The target is the small ribosomal subunit protein eS17 from Nitrososphaerota, or possibly one domain of it.

Its sequence is: MDRIRRISQTLLQRYPDRFTTDFEKNKEVLSELTIISSKTLRNHIAGYITKTLKTGSEEKEVIEAEAQAVQ

The binder is a nanobody, numbered sequentially along its chain rather than by an antibody scheme, and it starts as: DVQLVESGGGLVQAGGSLRLSCAASGFTLSSYNMYWGRQAPGKGREWVSGIRGGDGSTAYASSVKGRFTISRDNAKNTLYLQMNNLKPEDTALYYCVKDKEDLDFLTLDMNAGLYWGQGTQVTVSS

Computed backbone of the complex, before any changes:
């Protein structure tokens, strides 16, 4: 878990515009940028990145909706 | 200070062999992911081979797999690329490349801000 988080966070910091909320596309991007020793580890990293971006996107939409309501 | 000095390039006929060397100083070579990259005239940088820090596991681009072998000599702090059955398409400036961090994966992105040597020319005549 910490290994998956560390790798995923490093890749998101280095390539903030290359990953999306689409798991299959994220696996493809990961294969373009890295060689990871096991398929299981690669899939877990792709999943973590996808989940992180979905959560961040949902949080941003809620914050913007609330800010507009206050205005 | 980090230094990477490549050597062993030259002119060779197709089917021939060369061994490239990269003398590293300023860091312990076996602690970092290391790569060979190349750049042919008019083309972008191409990832050729990598060796992982620590365990020394290796990987190769499909275009060179079975013909090229990456290795290291930790006592000499030196990286090697043995190139066999060379083809005109292998003609390029070959670079020794150091990763900035000890990562759990090999980096394929040649634009990732890695440390590059000055390169050694390999020319394969037909």
């Amino acid at each position: 878990m910490d290994r998956i988080r560390r790798i995923s966070q490093t890749l998101l910091q280095r390539y903030p515009d290359r990953f999306t909320t689409d798991f299959e596309k994220n696996k493809e991007v990961l294969s373009e940028l890295t060689i990871i020793s096991s398929k299981t580890l690669r899939n877990h990293i792709a999943g973590y990145i996808t989940k992180t971006l979905k959560t961040g996107s949902e949080e941003k939409e809620v914050i913007e909706a609330e800010a507009q309501a206050v205005q | 200070d980090v230094q990477l000095v490549e050597s062993g390039g030259g002119l060779v006929q197709a089917g021939g062999s060369l061994r490239l060397s990269c003398a590293a100083s300023g860091f312990t070579l076996s602690s970092y992911n290391m790569y060979w990259g190349r750049q042919a005239p008019g083309k972008g940088r191409e990832w050729v081979s990598g060796i992982r820090g620590g365990d020394g596991s290796t990987a190769y681009a499909s275009s060179v797999k079975g013909r090229f072998t990456i290795s290291r000599d930790n006592a000499k702090n030196t990286l090697y690329l043995q190139m066999n059955n060379l083809k005109p398409e292998d003609t390029a400036l070959y670079y020794c490349v150091k990763d900035k961090e000890d990562l759990d994966f090999l980096t394929l992105d040649m634009n990732a801000g890695l440390y590059w040597g000055q390169g050694t020319q390999v020319t394969v005549s037909s």

The site combines helical target residues (Arg3, Arg6, Ile7, Thr10, Leu11, Arg14 and Ser31 to Leu33) with loop residues (Tyr15 and Thr34 to Ile36). The nanobody meets it mainly through CDR3, while framework Trp47 rests on target Ile35. All structures and binding effects described here are model predictions, not experimental findings. Each mutant is built on, and compared with, the best design so far, called the reference.

Changing Phe105 to Tyr in CDR3 is predicted to make the binder stickier toward the target. Phenylalanine lies against target Ile7, Leu11, Thr34 and Ile36, a largely nonpolar patch suited to an aromatic ring. Tyrosine keeps all but Ile36, and its hydroxyl finds no evident partner, so the contacts leave the gain unexplained. This mutant becomes the reference.

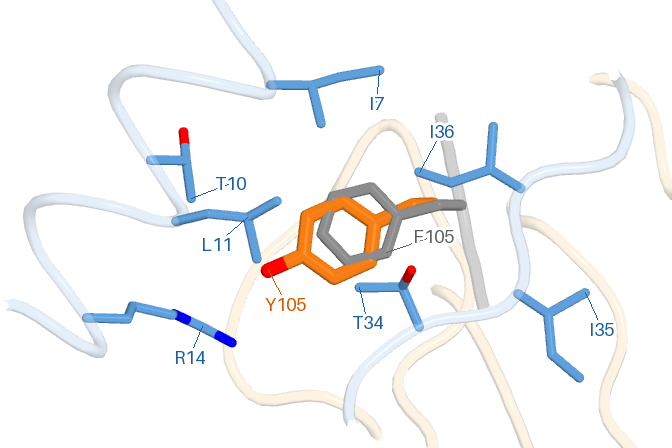
Phe105 to Tyr near target Ile7, Leu11, Thr34 and Ile36, with the old side chain gray, the new one orange and target residues blue. The close-ups each come from a single predicted structure, whose polar contacts are dashed; the text counts only contacts that most of the models share.

After Asp102 to Thr and Leu108 to Lys, both in CDR3, predicted binding is about the same. Neither residue at 102 holds a steady target contact. Lysine preserves leucine's packing along target Glu32 to Ile35 and its backbone hydrogen bond with Leu33, and adds a hydrogen bond to the Ser31 backbone. The edits may be individually neutral or may cancel, and neither is kept.

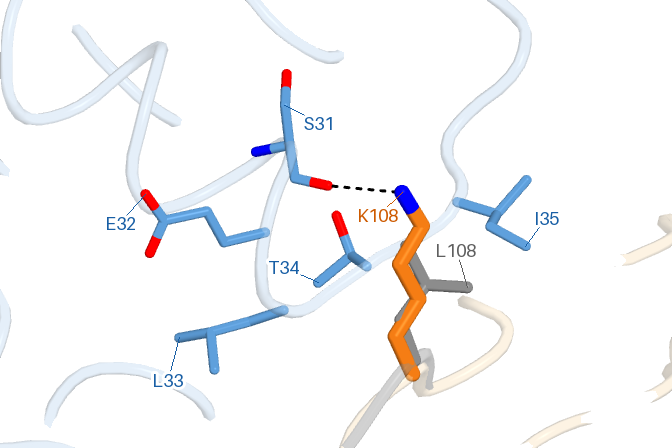
Leu108 to Lys beside target Ser31 to Ile35.

The mutant carrying Leu106 to Thr in CDR3 is judged far worse in predicted binding. Leu106 forms a backbone-to-backbone hydrogen bond with target Ile35, whereas the mutant cannot be placed reliably on the target. Threonine could in principle make the same bond, so the side chain may matter for shaping the loop. Leucine stays.

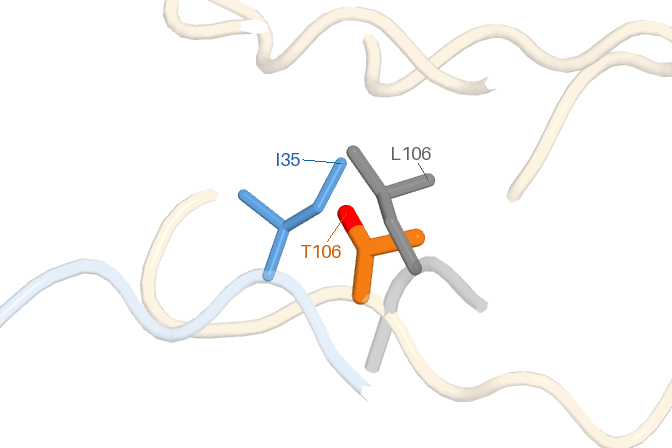
Leu106 to Thr beside target Ile35.

The expected effect on affinity of Asp104 to Glu with Ala112 to Lys, both in CDR3, is beneficial. In the reference, Asp104 forms a salt bridge with target Arg6 and packs against Ile7; the longer glutamate keeps these and also reaches Arg3. Ala112 only grazes target Tyr15, whereas lysine lies against it and hydrogen-bonds to the Arg14 backbone. Either extension could account for the gain, and both are carried forward.

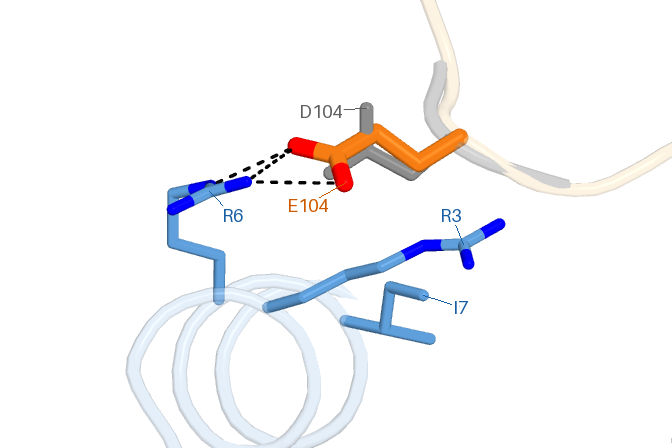
Asp104 to Glu near target Arg3, Arg6 and Ile7.

Asp102 to Thr, now alone, yields a binder predicted to grip the target more firmly. The position still has no lasting target contact, and binder Glu104 even loses its bridge to target Arg3, so any benefit is presumably indirect. Lys108 may have masked this gain earlier, although the background then differed. Thr102 joins the reference.

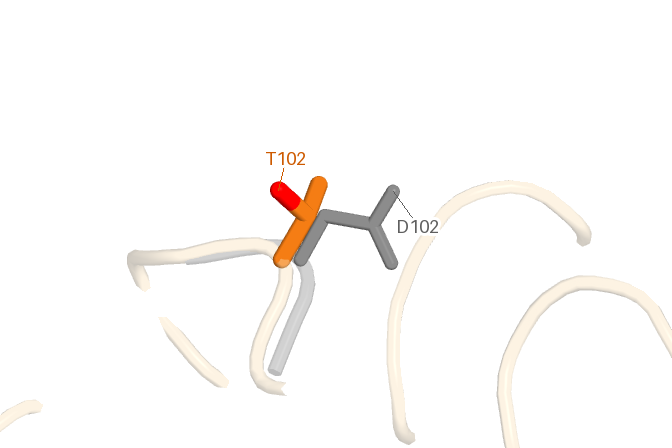
Asp102 to Thr, with no target residue close enough to be drawn.

Glu104 to Leu together with Thr107 to Phe, also in CDR3, renders the binder far less sticky in the model. No dependable pose emerges. Leucine cannot replace the salt bridge to target Arg6, and phenylalanine puts bulk where threonine merely brushed target Tyr15 and Leu33. Either could be responsible, and both are discarded.

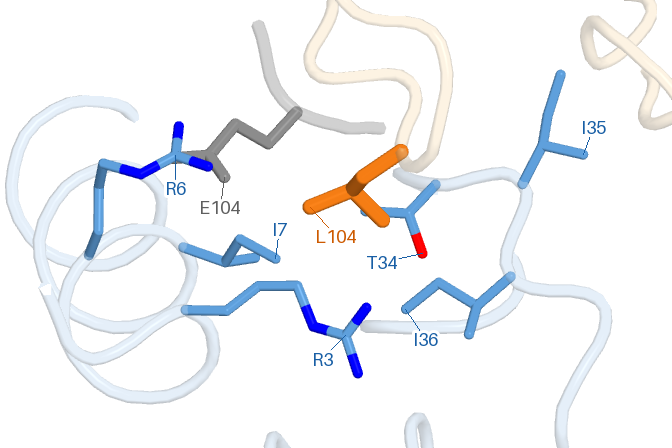
Glu104 to Leu near target Arg3, Arg6 and Ile7.

Following Lys112 to Gln, computed binding is reduced. Lysine hydrogen-bonds with target Arg14 and packs against Tyr15, while glutamine scarcely reaches either. The length and charged tip of lysine therefore appear useful, which suggests that it contributed to the earlier paired gain. Lys112 is retained.

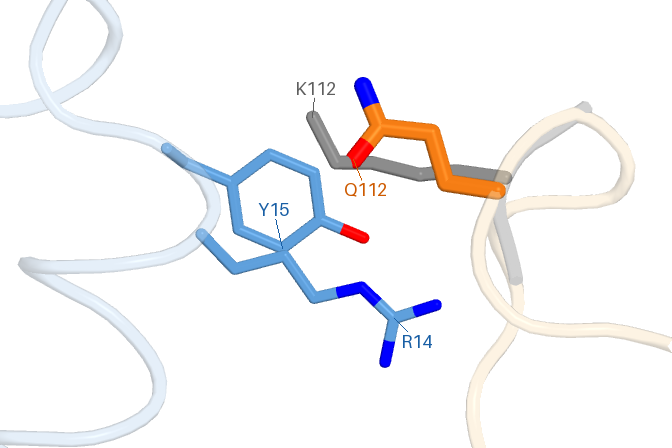
Lys112 to Gln near target Arg14 and Tyr15.

The Leu106 to His mutant is predicted to bind much more weakly than the reference. As with threonine, the model finds no trustworthy pose, leaving the backbone bond to target Ile35 in doubt. A polar ring seems a poor substitute for leucine beside this nonpolar residue, and the edit is dropped.

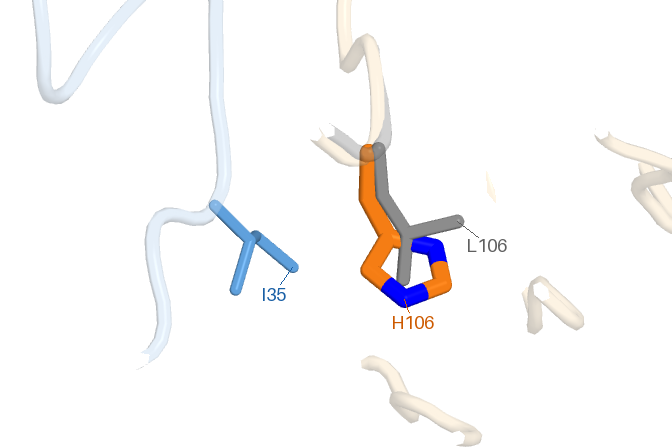
Leu106 to His beside target Ile35.

For Leu106 to Ile with Leu108 to Lys, the expected effect on affinity is detrimental. Isoleucine keeps the backbone bond to target Ile35 and adds packing against it, while lysine holds the old contacts and again bonds to the target's Ser31 backbone. These added contacts do not explain the loss, which cannot be assigned to either edit. Both leucines remain.

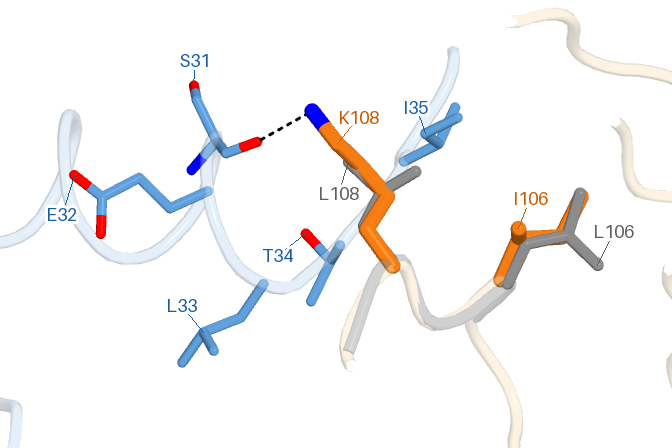
Leu106 to Ile and Leu108 to Lys along target Ser31 to Ile35.

Glu101 to Val in CDR3, combined with Leu106 to Phe, yields a binder modelled to grip far less firmly. Valine trades a salt bridge with target Arg14 for simple packing. Phenylalanine keeps the backbone bond and leans on target Ile35, but binder Ala59 loses its contact there. Although binder Glu104 regains target Arg3, the lost charge pair or crowding around Ile35 may outweigh this. Neither edit is kept.

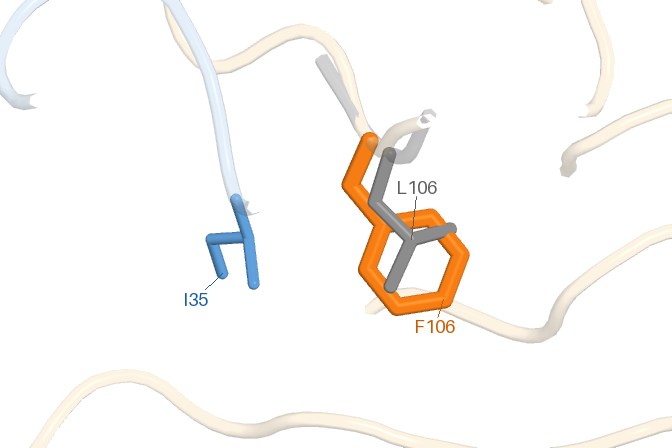
Leu106 to Phe beside target Ile35.

Leu106 to Tyr on its own is predicted to leave the binder far less sticky. The backbone bond survives, the ring packs on target Ile35, and binder Glu104 and Tyr105 pick up target Arg3 and Ile36, respectively. Yet binder Ala59 again parts from Ile35, suggesting that a large ring disturbs how the nanobody sits. Since smaller and polar replacements also fare badly, leucine's particular shape probably matters, and it stays.

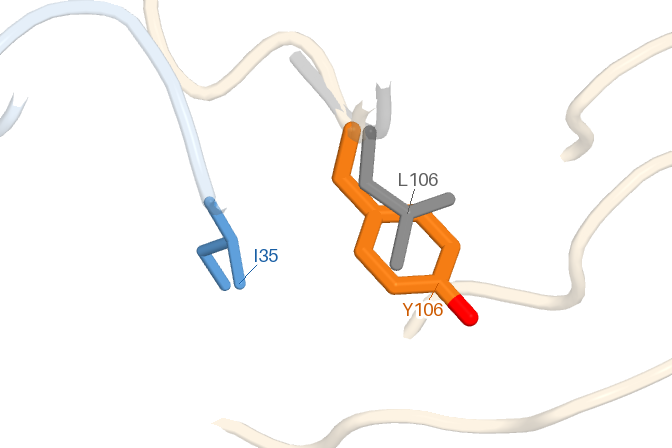
Leu106 to Tyr beside target Ile35.

With Glu101 to Val and Glu104 to Ser, predicted binding is reduced. Valine hardly meets target Arg14, and serine keeps the packing on Ile7 without the bridge to Arg6. Removing acids from an arginine-rich face plausibly explains the decline, though their shares cannot be separated. Both glutamates are retained.

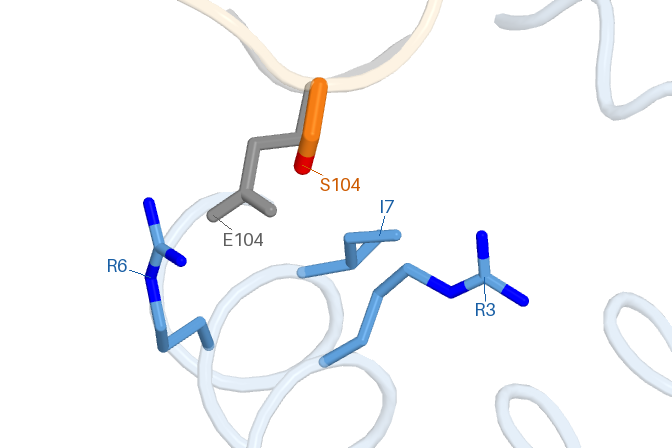
Glu104 to Ser near target Arg3, Arg6 and Ile7.

The mutant with Ala59 to Tyr in CDR2 is judged about equivalent in predicted binding. Both side chains rest on target Ile35, and binder Leu106 now packs there too. The position seems to accommodate a ring without profiting from it, so the reference is unchanged.

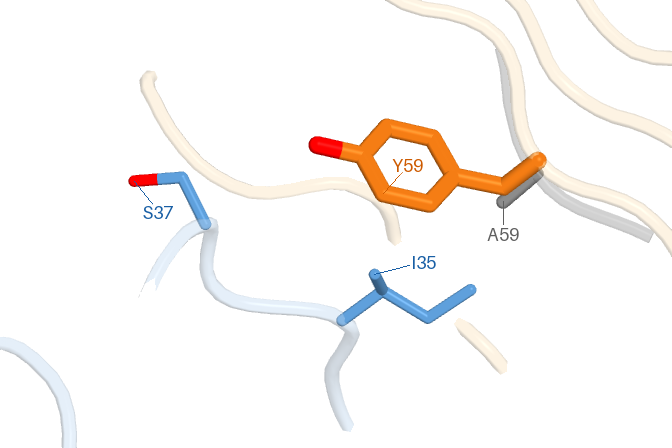
Ala59 to Tyr near target Ile35 and Ser37.

The expected effect on affinity of Glu104 to Val is strongly detrimental. Valine packs against target Arg3 and Ile7 but cannot form the salt bridge with Arg6. This isolated edit agrees with the leucine and serine mutants, supporting the inference that the position needs a negative charge. Glu104 stays.

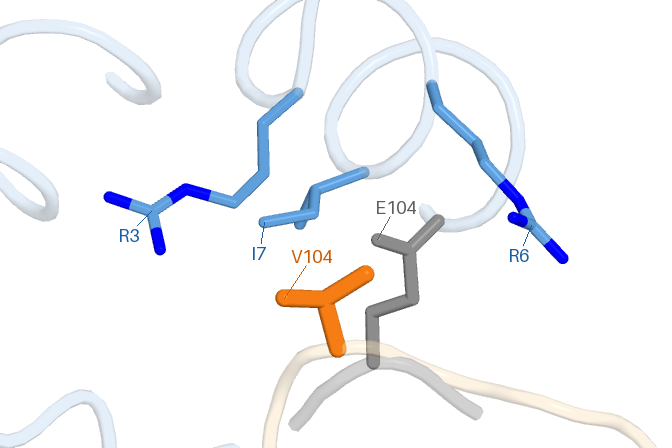
Glu104 to Val near target Arg3, Arg6 and Ile7.

Leu108 to Tyr yields a binder predicted to grip less firmly. Tyrosine retains the packing along target Glu32 to Ile35 and the backbone bond with Leu33, and binder Leu106 gains contact with Ile35. Nothing in these contacts accounts for the decline, though a rigid ring may fit less comfortably. The edit is not adopted.

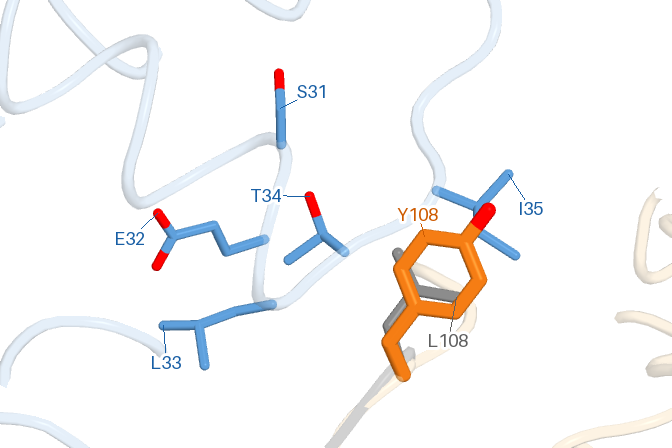
Leu108 to Tyr beside target Ser31 to Ile35.

Tyr105 to Phe with Asp109 to Tyr, both in CDR3, makes the binder far less sticky in the model. The complex cannot be positioned with confidence. In the reference, Tyr105 covers target Ile7, Leu11 and Thr34, while Asp109 packs against and hydrogen-bonds to target Tyr15. Phe105 supported a pose in the starting design, which casts suspicion on the bulky Tyr109, although that edit is not tested alone. Neither is kept.

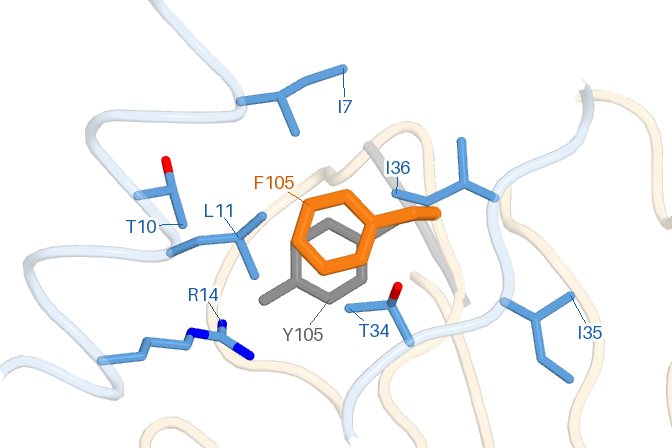
Tyr105 to Phe near target Ile7, Leu11 and Thr34.

The best design overall combines Asp102 to Thr, Asp104 to Glu, Phe105 to Tyr and Ala112 to Lys. It is predicted to bind far better than the start, with moderate confidence in the modelled interface.

Its sequence is: DVQLVESGGGLVQAGGSLRLSCAASGFTLSSYNMYWGRQAPGKGREWVSGIRGGDGSTAYASSVKGRFTISRDNAKNTLYLQMNNLKPEDTALYYCVKDKETLEYLTLDMNKGLYWGQGTQVTVSS

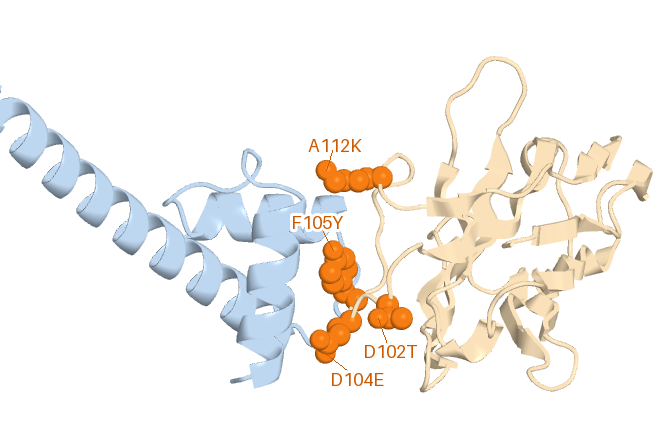
The whole final complex, with the target pale blue, the binder pale orange and side chains that differ from the start shown as orange spheres.

The predictions favor a binder whose CDR3 pairs its backbone with target Leu33 and Ile35, with leucines at 106 and 108, while binder Trp47 and Ala59 also rest on Ile35. Tyrosine at 105 suits the patch formed by target Ile7, Leu11 and Thr34. The target's arginines appear to want acids: Glu104 for Arg6 and, less certainly, Glu101 for Arg14, against which binder Leu103 also packs. Around target Arg14 and Tyr15, the model favors Lys112 and keeping Asp109, and away from the contacts it prefers threonine to aspartate at 102. It disfavors removing the charge at 104, replacing Leu106, and placing tyrosine at 108 or glutamine at 112. Rings at 107 and 109 are suspect but were tried only alongside other edits. Around Ile35 in particular, added packing does not translate into better predicted binding.